# Design review: a minibinder against UPF0282 protein ENO55_04305

The surface that this binder covers on UPF0282 protein ENO55_04305, from Thermoprotei, is made mostly of loops, with a helix alongside. It mixes positively charged side chains with nonpolar patches and some acidic groups. All structures and binding outcomes described here come from computation, and none has been measured in the laboratory.

Target sequence: MLEIKPLAFDSLGVRSMATFISTPDVNIIIDPSASLAPLRYGLPPHELEIETLHNSIEVIKNYISFSDVVIITHYHYDHHDPGKLIPLELLASKELLVKDPVNMINVSQRIRASKFLRGVKEVGANIKIADSREFKYGKTLITVSRPQQHGNNDKLGYVLMVSIRYEGYSVIFTSDIEGFLNDYSMKFIERADVAIVDGPPTYLINNAYSEDEIRSCIENLAILSKKVSKLVIDHHMLRDLNYRNVFNIIKDLSGVNVITAAEFLGLEPNLLEARRRELYRRSSPPTT

Starting binder, 64 residues: MLYADMYQANPERFKEALKEVAALFGFDFDGNQRDLEEAEELLEEYLELTGMTREEFFEKEVAR

This is the structural model for those sequences.
Amino acid sequence: MLEIKPLAFDSLGVRSMATFISTPDVNIIIDPSASLAPLRYGLPPHELEIETLHNSIEVIKNYISFSDVVIITHYHYDHHDPGKLIPLELLASKELLVKDPVNMINVSQRIRASKFLRGVKEVGANIKIADSREFKYGKTLITVSRPQQHGNNDKLGYVLMVSIRYEGYSVIFTSDIEGFLNDYSMKFIERADVAIVDGPPTYLINNAYSEDEIRSCIENLAILSKKVSKLVIDHHMLRDLNYRNVFNIIKDLSGVNVITAAEFLGLEPNLLEARRRELYRRSSPPTT
Amino acid sequence: MLYADMYQANPERFKEALKEVAALFGFDFDGNQRDLEEAEELLEEYLELTGMTREEFFEKEVAR
Repeated sequence: MLEIKPLAFDSLGVRSMATFISTPDVNIIIDPSASLAPLRYGLPPHELEIETLHNSIEVIKNYISFSDVVIITHYHYDHHDPGKLIPLELLASKELLVKDPVNMINVSQRIRASKFLRGVKEVGANIKIADSREFKYGKTLITVSRPQQHGNNDKLGYVLMVSIRYEGYSVIFTSDIEGFLNDYSMKFIERADVAIVDGPPTYLINNAYSEDEIRSCIENLAILSKKVSKLVIDHHMLRDLNYRNVFNIIKDLSGVNVITAAEFLGLEPNLLEARRRELYRRSSPPTT
Repeated sequence: MLYADMYQANPERFKEALKEVAALFGFDFDGNQRDLEEAEELLEEYLELTGMTREEFFEKEVAR
């Protein structure tokens, strides 16, 4: 039995894709970190976002303690914590499967990787480069993709997709592909029973992404929704208050409902960052 | 001091300061929201490496 527990995601109120996966052989945590946008709409994090971040970090810390294997798909701070909110000592004796810190990586992430990996080595973590490799724990197979572009270009570097399979049941975690899907990634993801996918950043349409790029991402997600048993779309796409319209388009194209990580947990999505302006407007005005 | 305070005080100067910091890390910041998010992480690293406070950074690079 393979169990999947999203720990923190944009639909849960923080920037994250932290996911815990448990099999009879091994407990795995992927990208155990969360962060907040220091600026959205020109505004700092709201008090509710800060509270949610701290709660999410405590959940992540607890699940790190339960985990045998920690996977780091890339070195943005919502995917790895350098010891600021999560003590590196929690990673002692863990097996760390990590994005290659020197190959297929942009300069800024290489600097963060070097610092993080030095720190976790000091506390006694067992580090293995994961790019394009497989790791087996009893009947559990972890398959790591070759590096994939972080979005529609390689400016933000590369990420690893992860497949975890136990006795014919599989989950796939895409990391920050930003819905940018090519033949390789489509074939990698379509093998899943459950796919946990970073959706395209629709809040950046006509900014970092063109309308055509977003449309292509949505069409590919619709294709995937017909091939996997459950398609969870979250992260970048859940920074857009209008994400439900995109889900409706996917359903119109494929006939299949897709869900957020919050809905996978049976919770209502709560897009605190996307709601930041609304949250500040709900602050009481000065009494006259 | 929050980064939002720096932005609100002088958005264009703050973005230029982020671009300068990003360049020290080899990141080509063009000012879109995705790049801003990366540049903000690089600014945190810059302040840690230099020992500069946010207030010192603001006074030197933004509040001109």

The binder's first helix lies against the target loop from Pro38 to Pro44, and the loop after its second helix meets target Lys155 and Leu156. Its largely acidic third helix faces target Arg15, Arg112 and Lys115. Each round makes one mutation in the incumbent, the best design so far.

## The charged face of the third helix

Round 1 makes E41S. Binder Glu41 forms a salt bridge with target Arg112 but also sits near the like charge of target Asp78. In the prediction, the variant seems to bind about as strongly as the incumbent, so the starting design stays.

Ser41 hydrogen-bonds to Arg112, while binder Tyr3 loses target Pro38 and binder Glu37 loses target Tyr203. Relief from charge repulsion may offset the loss of the salt bridge and these other contacts.

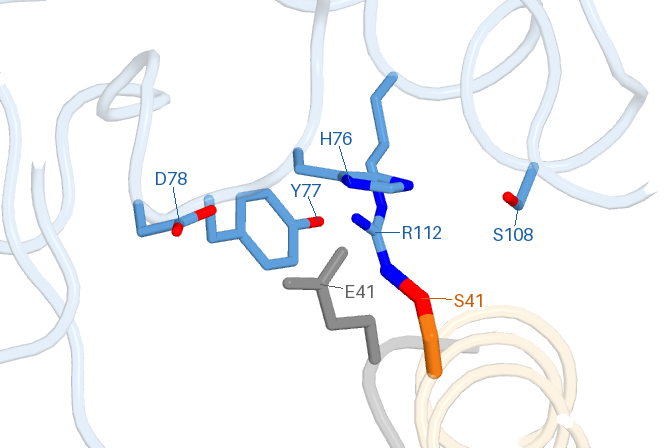
E41S near target His76, Tyr77, Asp78, Ser108 and Arg112, with the old side chain gray, the new one orange and target residues blue. The close-ups each come from a single predicted structure, whose polar contacts are dashed; some don't hold up in repeat predictions, and the text doesn't count them.

Round 2 makes E37K. Binder Glu37 forms salt bridges with target Arg15 and Arg239 and hydrogen-bonds to Tyr203, with the target's Glu273 close by. Predicted recognition of the target is far poorer than in the incumbent. The variant has no reliably modelled placement, but a positive lysine facing these arginines would plausibly turn attraction into repulsion.

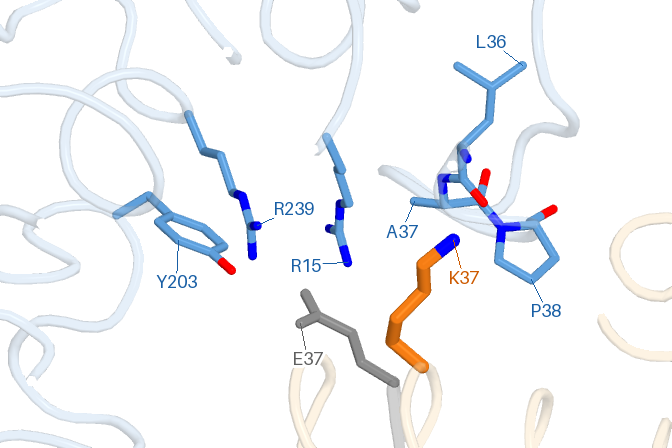
E37K laid onto the incumbent's pose, near target Arg15, Tyr203 and Arg239.

Round 3 makes R34M. Binder Arg34 pairs with target Glu178, hydrogen-bonds to Asn152 and Asn153, and rests against Leu156, Leu204 and Ala208. The binder with R34M is a much weaker predicted hit than the incumbent, and its position on the target is uncertain. Methionine is long and flexible but cannot reproduce arginine's charge or donate its side-chain hydrogen bonds, which probably accounts for the loss.

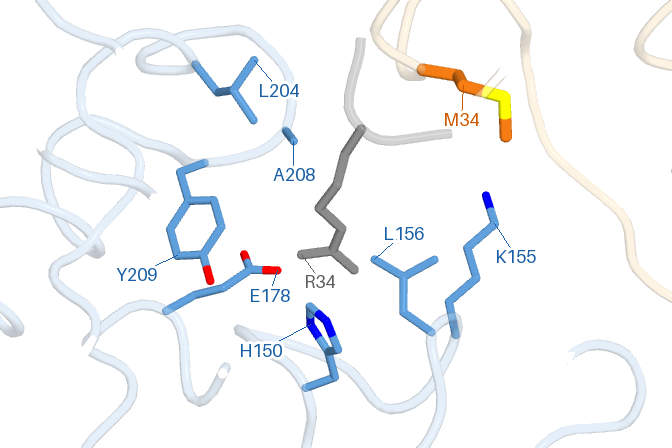
R34M overlaid on the incumbent's pose, among target residues including Leu156, Glu178, Leu204 and Ala208.

Round 4 makes E37D, shortening the binder glutamate that reaches target Arg15, Arg239 and Tyr203. Computed affinity improves, and the variant becomes the incumbent.

Asp37 keeps only the salt bridge with Arg15 and is no longer close to target Glu273. The shorter acid may preserve the most useful attraction while escaping a repulsion, so fewer contacts need not mean a poorer design.

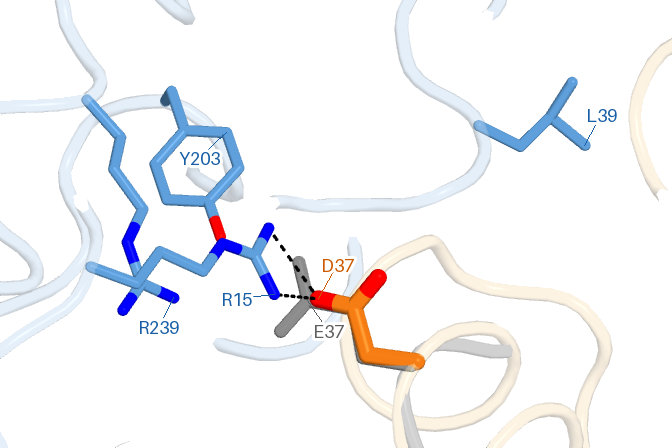
E37D with target Arg15, Leu39, Tyr203 and Arg239.

## The binder loop and the patch around target Leu39

Round 5 makes G31D in the loop before the third helix, where binder Gly31 has no lasting contact with the target. Introducing the mutation increases predicted affinity, and it is carried forward with E37D.

Asp31 makes no steady contact either, but binder Gln33 now lies against target Arg40 and Tyr203, and binder Leu36 against target Leu39. The effect appears indirect: replacing a flexible glycine may steady the loop and help seat the helix that follows.

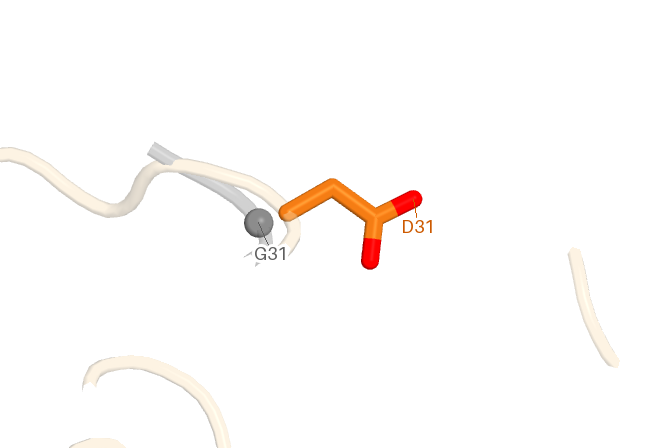
G31D, with no target residue near enough to be drawn.

Round 6 makes Q33G. In the incumbent, binder Gln33 hydrogen-bonds to the backbone of target Leu39 as well as touching Arg40 and Tyr203. The modelled variant appears to bind far less strongly than the incumbent.

Gly33 only grazes target Leu204 and Asn207, and binder Leu36 loses Leu39. Binder Arg34 gains contacts with target Ala208 and the His150 backbone, apparently too little to replace the glutamine. Glycine may also loosen the helix.

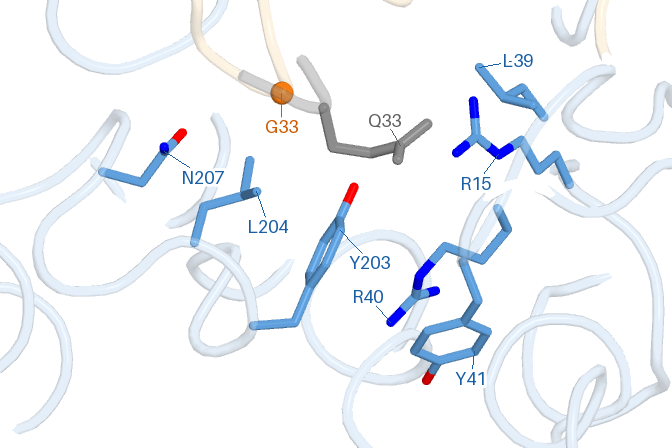
Q33G near target Leu39, Arg40, Tyr203, Leu204 and Asn207.

Round 7 makes Y7V in the first helix, where binder Tyr7 covers target Leu39 and Gly42. Computed recognition is much poorer than in the incumbent.

Val7 reaches only Leu39. Binder Leu2, Tyr3 and Leu36 also lose their respective contacts with target Pro44, Pro38 and Leu39, which suggests that the large ring supports packing along this whole loop.

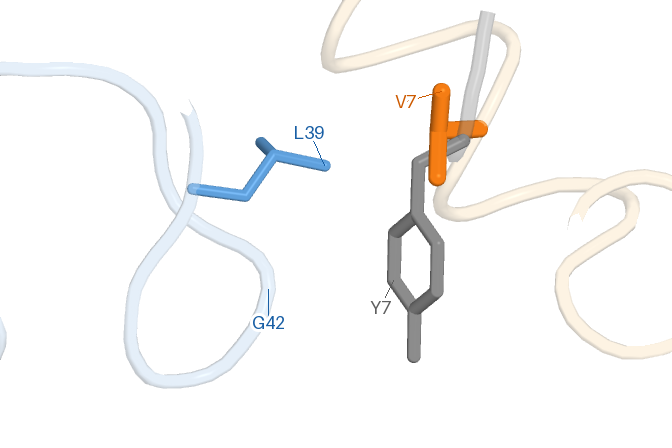
Y7V beside target Leu39 and Gly42.

## Against the target helix at Ser108

Round 8 makes L42I, where binder Leu42 rests against target Ser108. The binder with L42I is a stronger predicted hit and becomes the incumbent, retaining G31D and E37D.

Ile42 touches the same serine. Binder Phe25 now reaches Ser108 too, and binder Glu41 gains a hydrogen bond to the backbone of target Tyr77. The contact at position 42 does not itself explain the gain, though moving the side chain's branch point may help its neighbors settle.

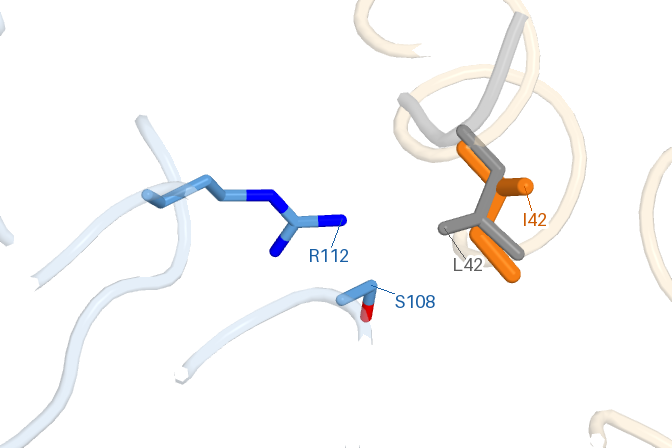
L42I with target Ser108 and Arg112.

## The start of the third helix

Round 9 makes Q33K, replacing the binder glutamine that meets target Arg40, Tyr203 and the Leu39 backbone. Predicted affinity worsens sharply against the incumbent, and no dependable bound arrangement emerges. Lysine may fit the backbone hydrogen bond poorly while bringing positive charge toward target Arg40 and Arg15.

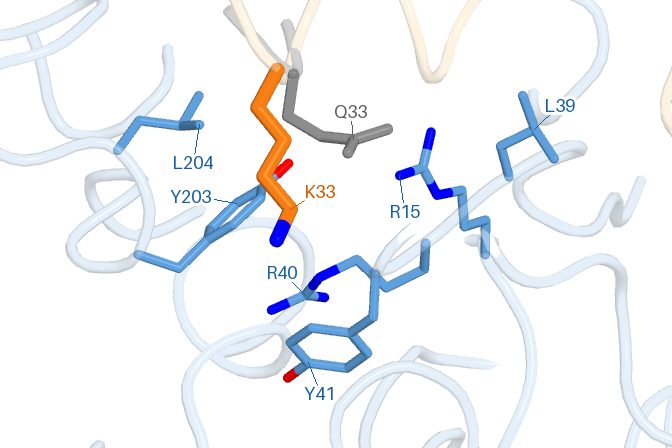
Q33K near target Arg15, Leu39, Arg40 and Tyr203.

Round 10 makes L36E, where binder Leu36 lies against target Leu39. Introducing the mutation decreases computed affinity, so the incumbent stands.

Glu36 finds no steady partner. Binder Gln33 loses target Arg40 and binder Arg34 loses Leu204, although Arg34 gains target Asn153 and binder Ala4 reaches Leu39. A charged group is probably a poor substitute in a leucine-to-leucine contact.

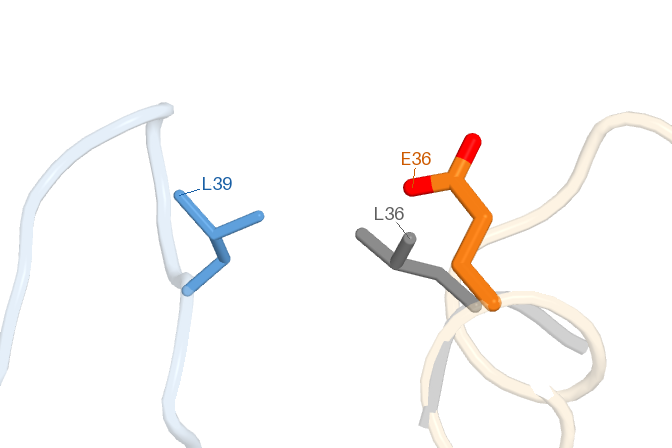
L36E beside target Leu39.

Round 11 makes R34L. At this stage binder Arg34 pairs with target Glu178, hydrogen-bonds to Asn152 and touches Leu156 and Leu204. By prediction, the variant seems to bind far less strongly than the incumbent, and it cannot be placed with confidence. As with methionine, nonpolar bulk appears unable to stand in for arginine's polar interactions.

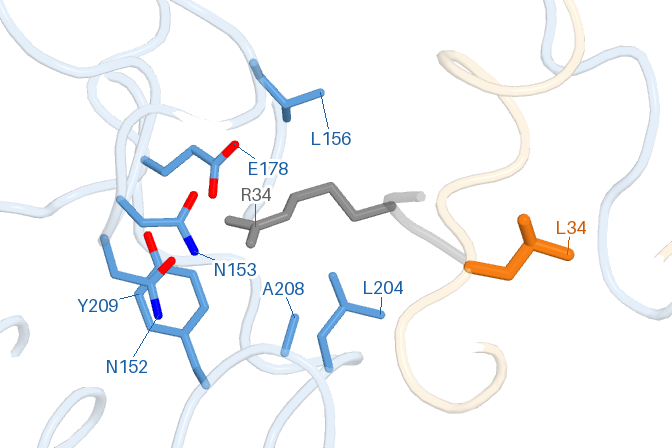
R34L laid onto the incumbent's pose, near target Asn152, Leu156, Glu178 and Leu204.

Round 12 makes Q33E, exchanging the binder amide that bonds to the target's Leu39 backbone for an acid of similar shape. Modelled recognition is poorer than in the incumbent.

Glu33 lies against target Leu204 instead and makes a backbone hydrogen bond to Asn207. Binder Leu36 loses Leu39, and binder Arg34 trades target Asn152 and Leu204 for Asn153, the His150 backbone and packing against Glu178. Glutamate's charged side chain cannot donate a hydrogen bond, so the likely lesson is that shape alone is insufficient here.

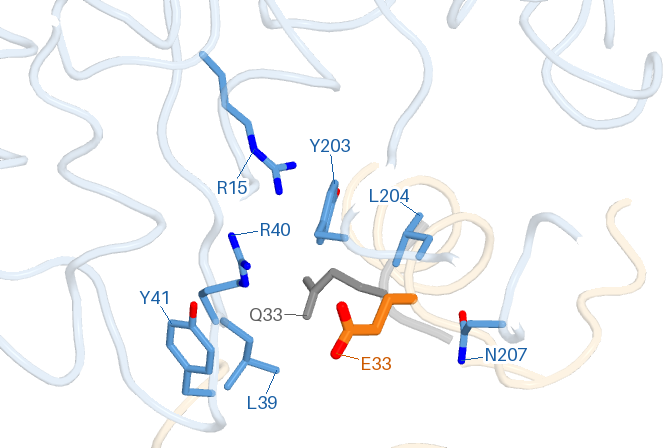
Q33E near target Leu39, Arg40, Tyr203, Leu204 and Asn207.

Round 13 makes R34Y, putting an aromatic ring where binder Arg34 meets target Glu178, Asn152, Leu156 and Leu204. The binder with R34Y is a far weaker predicted hit than the incumbent, with no trustworthy model of its contacts. Tyrosine can hydrogen-bond, but it is rigid and uncharged, and presumably cannot replace the salt bridge.

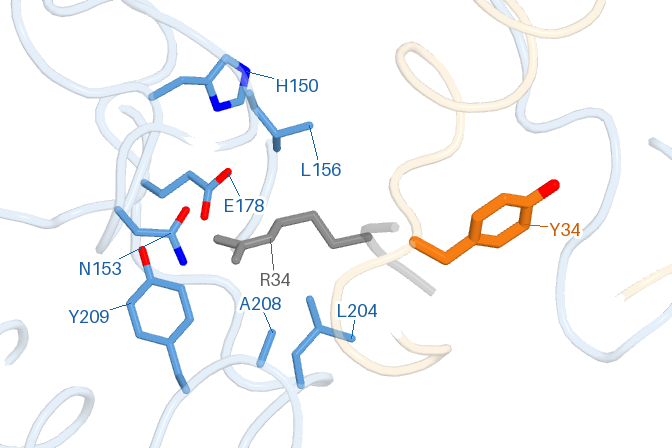
R34Y overlaid on the incumbent's pose, near target Asn153, Leu156, Glu178 and Leu204.

## Beside target Tyr77 and Arg112

Round 14 makes E45D, where binder Glu45 hydrogen-bonds to target Tyr77. Computed affinity improves, and the variant becomes the incumbent.

Asp45 keeps that bond and also lies against target Arg112, forming a salt bridge. Binder Glu48 gains packing against target Lys115, while binder Glu38 gives up its bridge to Arg112 and binder Ile42 loses Ser108. Arg112 thus changes partners, and the shorter acid may offer it better geometry.

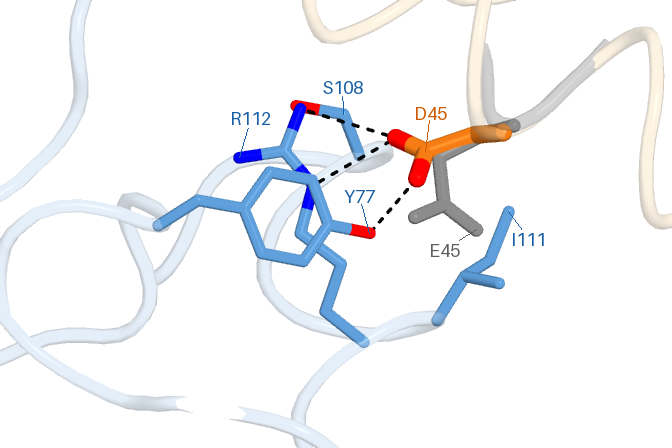
E45D with target Tyr77, Ser108, Ile111 and Arg112.

## The whole interface

The best design overall carries G31D, E37D, L42I and E45D. It ranks far above the start in predicted binding, and its interface is modelled with confidence.

Final binder: MLYADMYQANPERFKEALKEVAALFGFDFDDNQRDLDEAEEILEDYLELTGMTREEFFEKEVAR

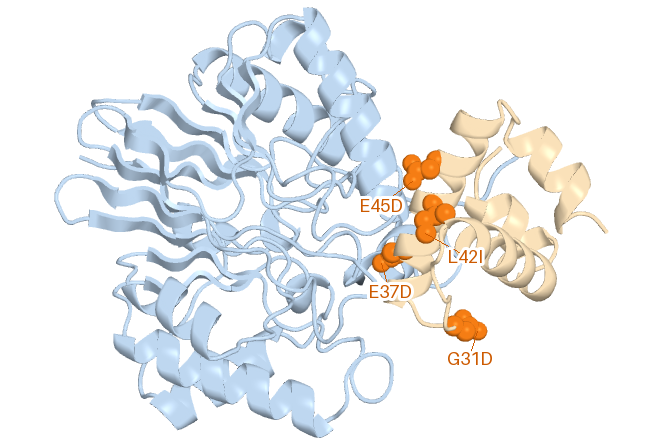
The final complex, with the target pale blue, the binder pale orange and side chains that differ from the start as orange spheres.

The predictions favor specific polar groups at the start of the binder's third helix: arginine at 34 for target Glu178 and Asn152, and glutamine at 33 for the Leu39 backbone. Further along, they prefer aspartate to glutamate at 37 and 45, facing target Arg15 and Arg112. Position 41 accepts either glutamate or serine.

Around target Leu39, they favor the large ring of binder Tyr7 and the nonpolar Leu36. Binder Asp31 and Ile42 seem to help indirectly, since neither steadily touches the target in the final model. Binder Phe25, Phe27, Glu38 and the acids around target Lys155 also line the interface, but their importance is untested.

The changes to avoid, on these predictions, are lysine at 33 or 37, glycine or glutamate at 33, an uncharged hydrophobic or aromatic residue at 34, an acid at 36, and a small side chain such as valine at 7.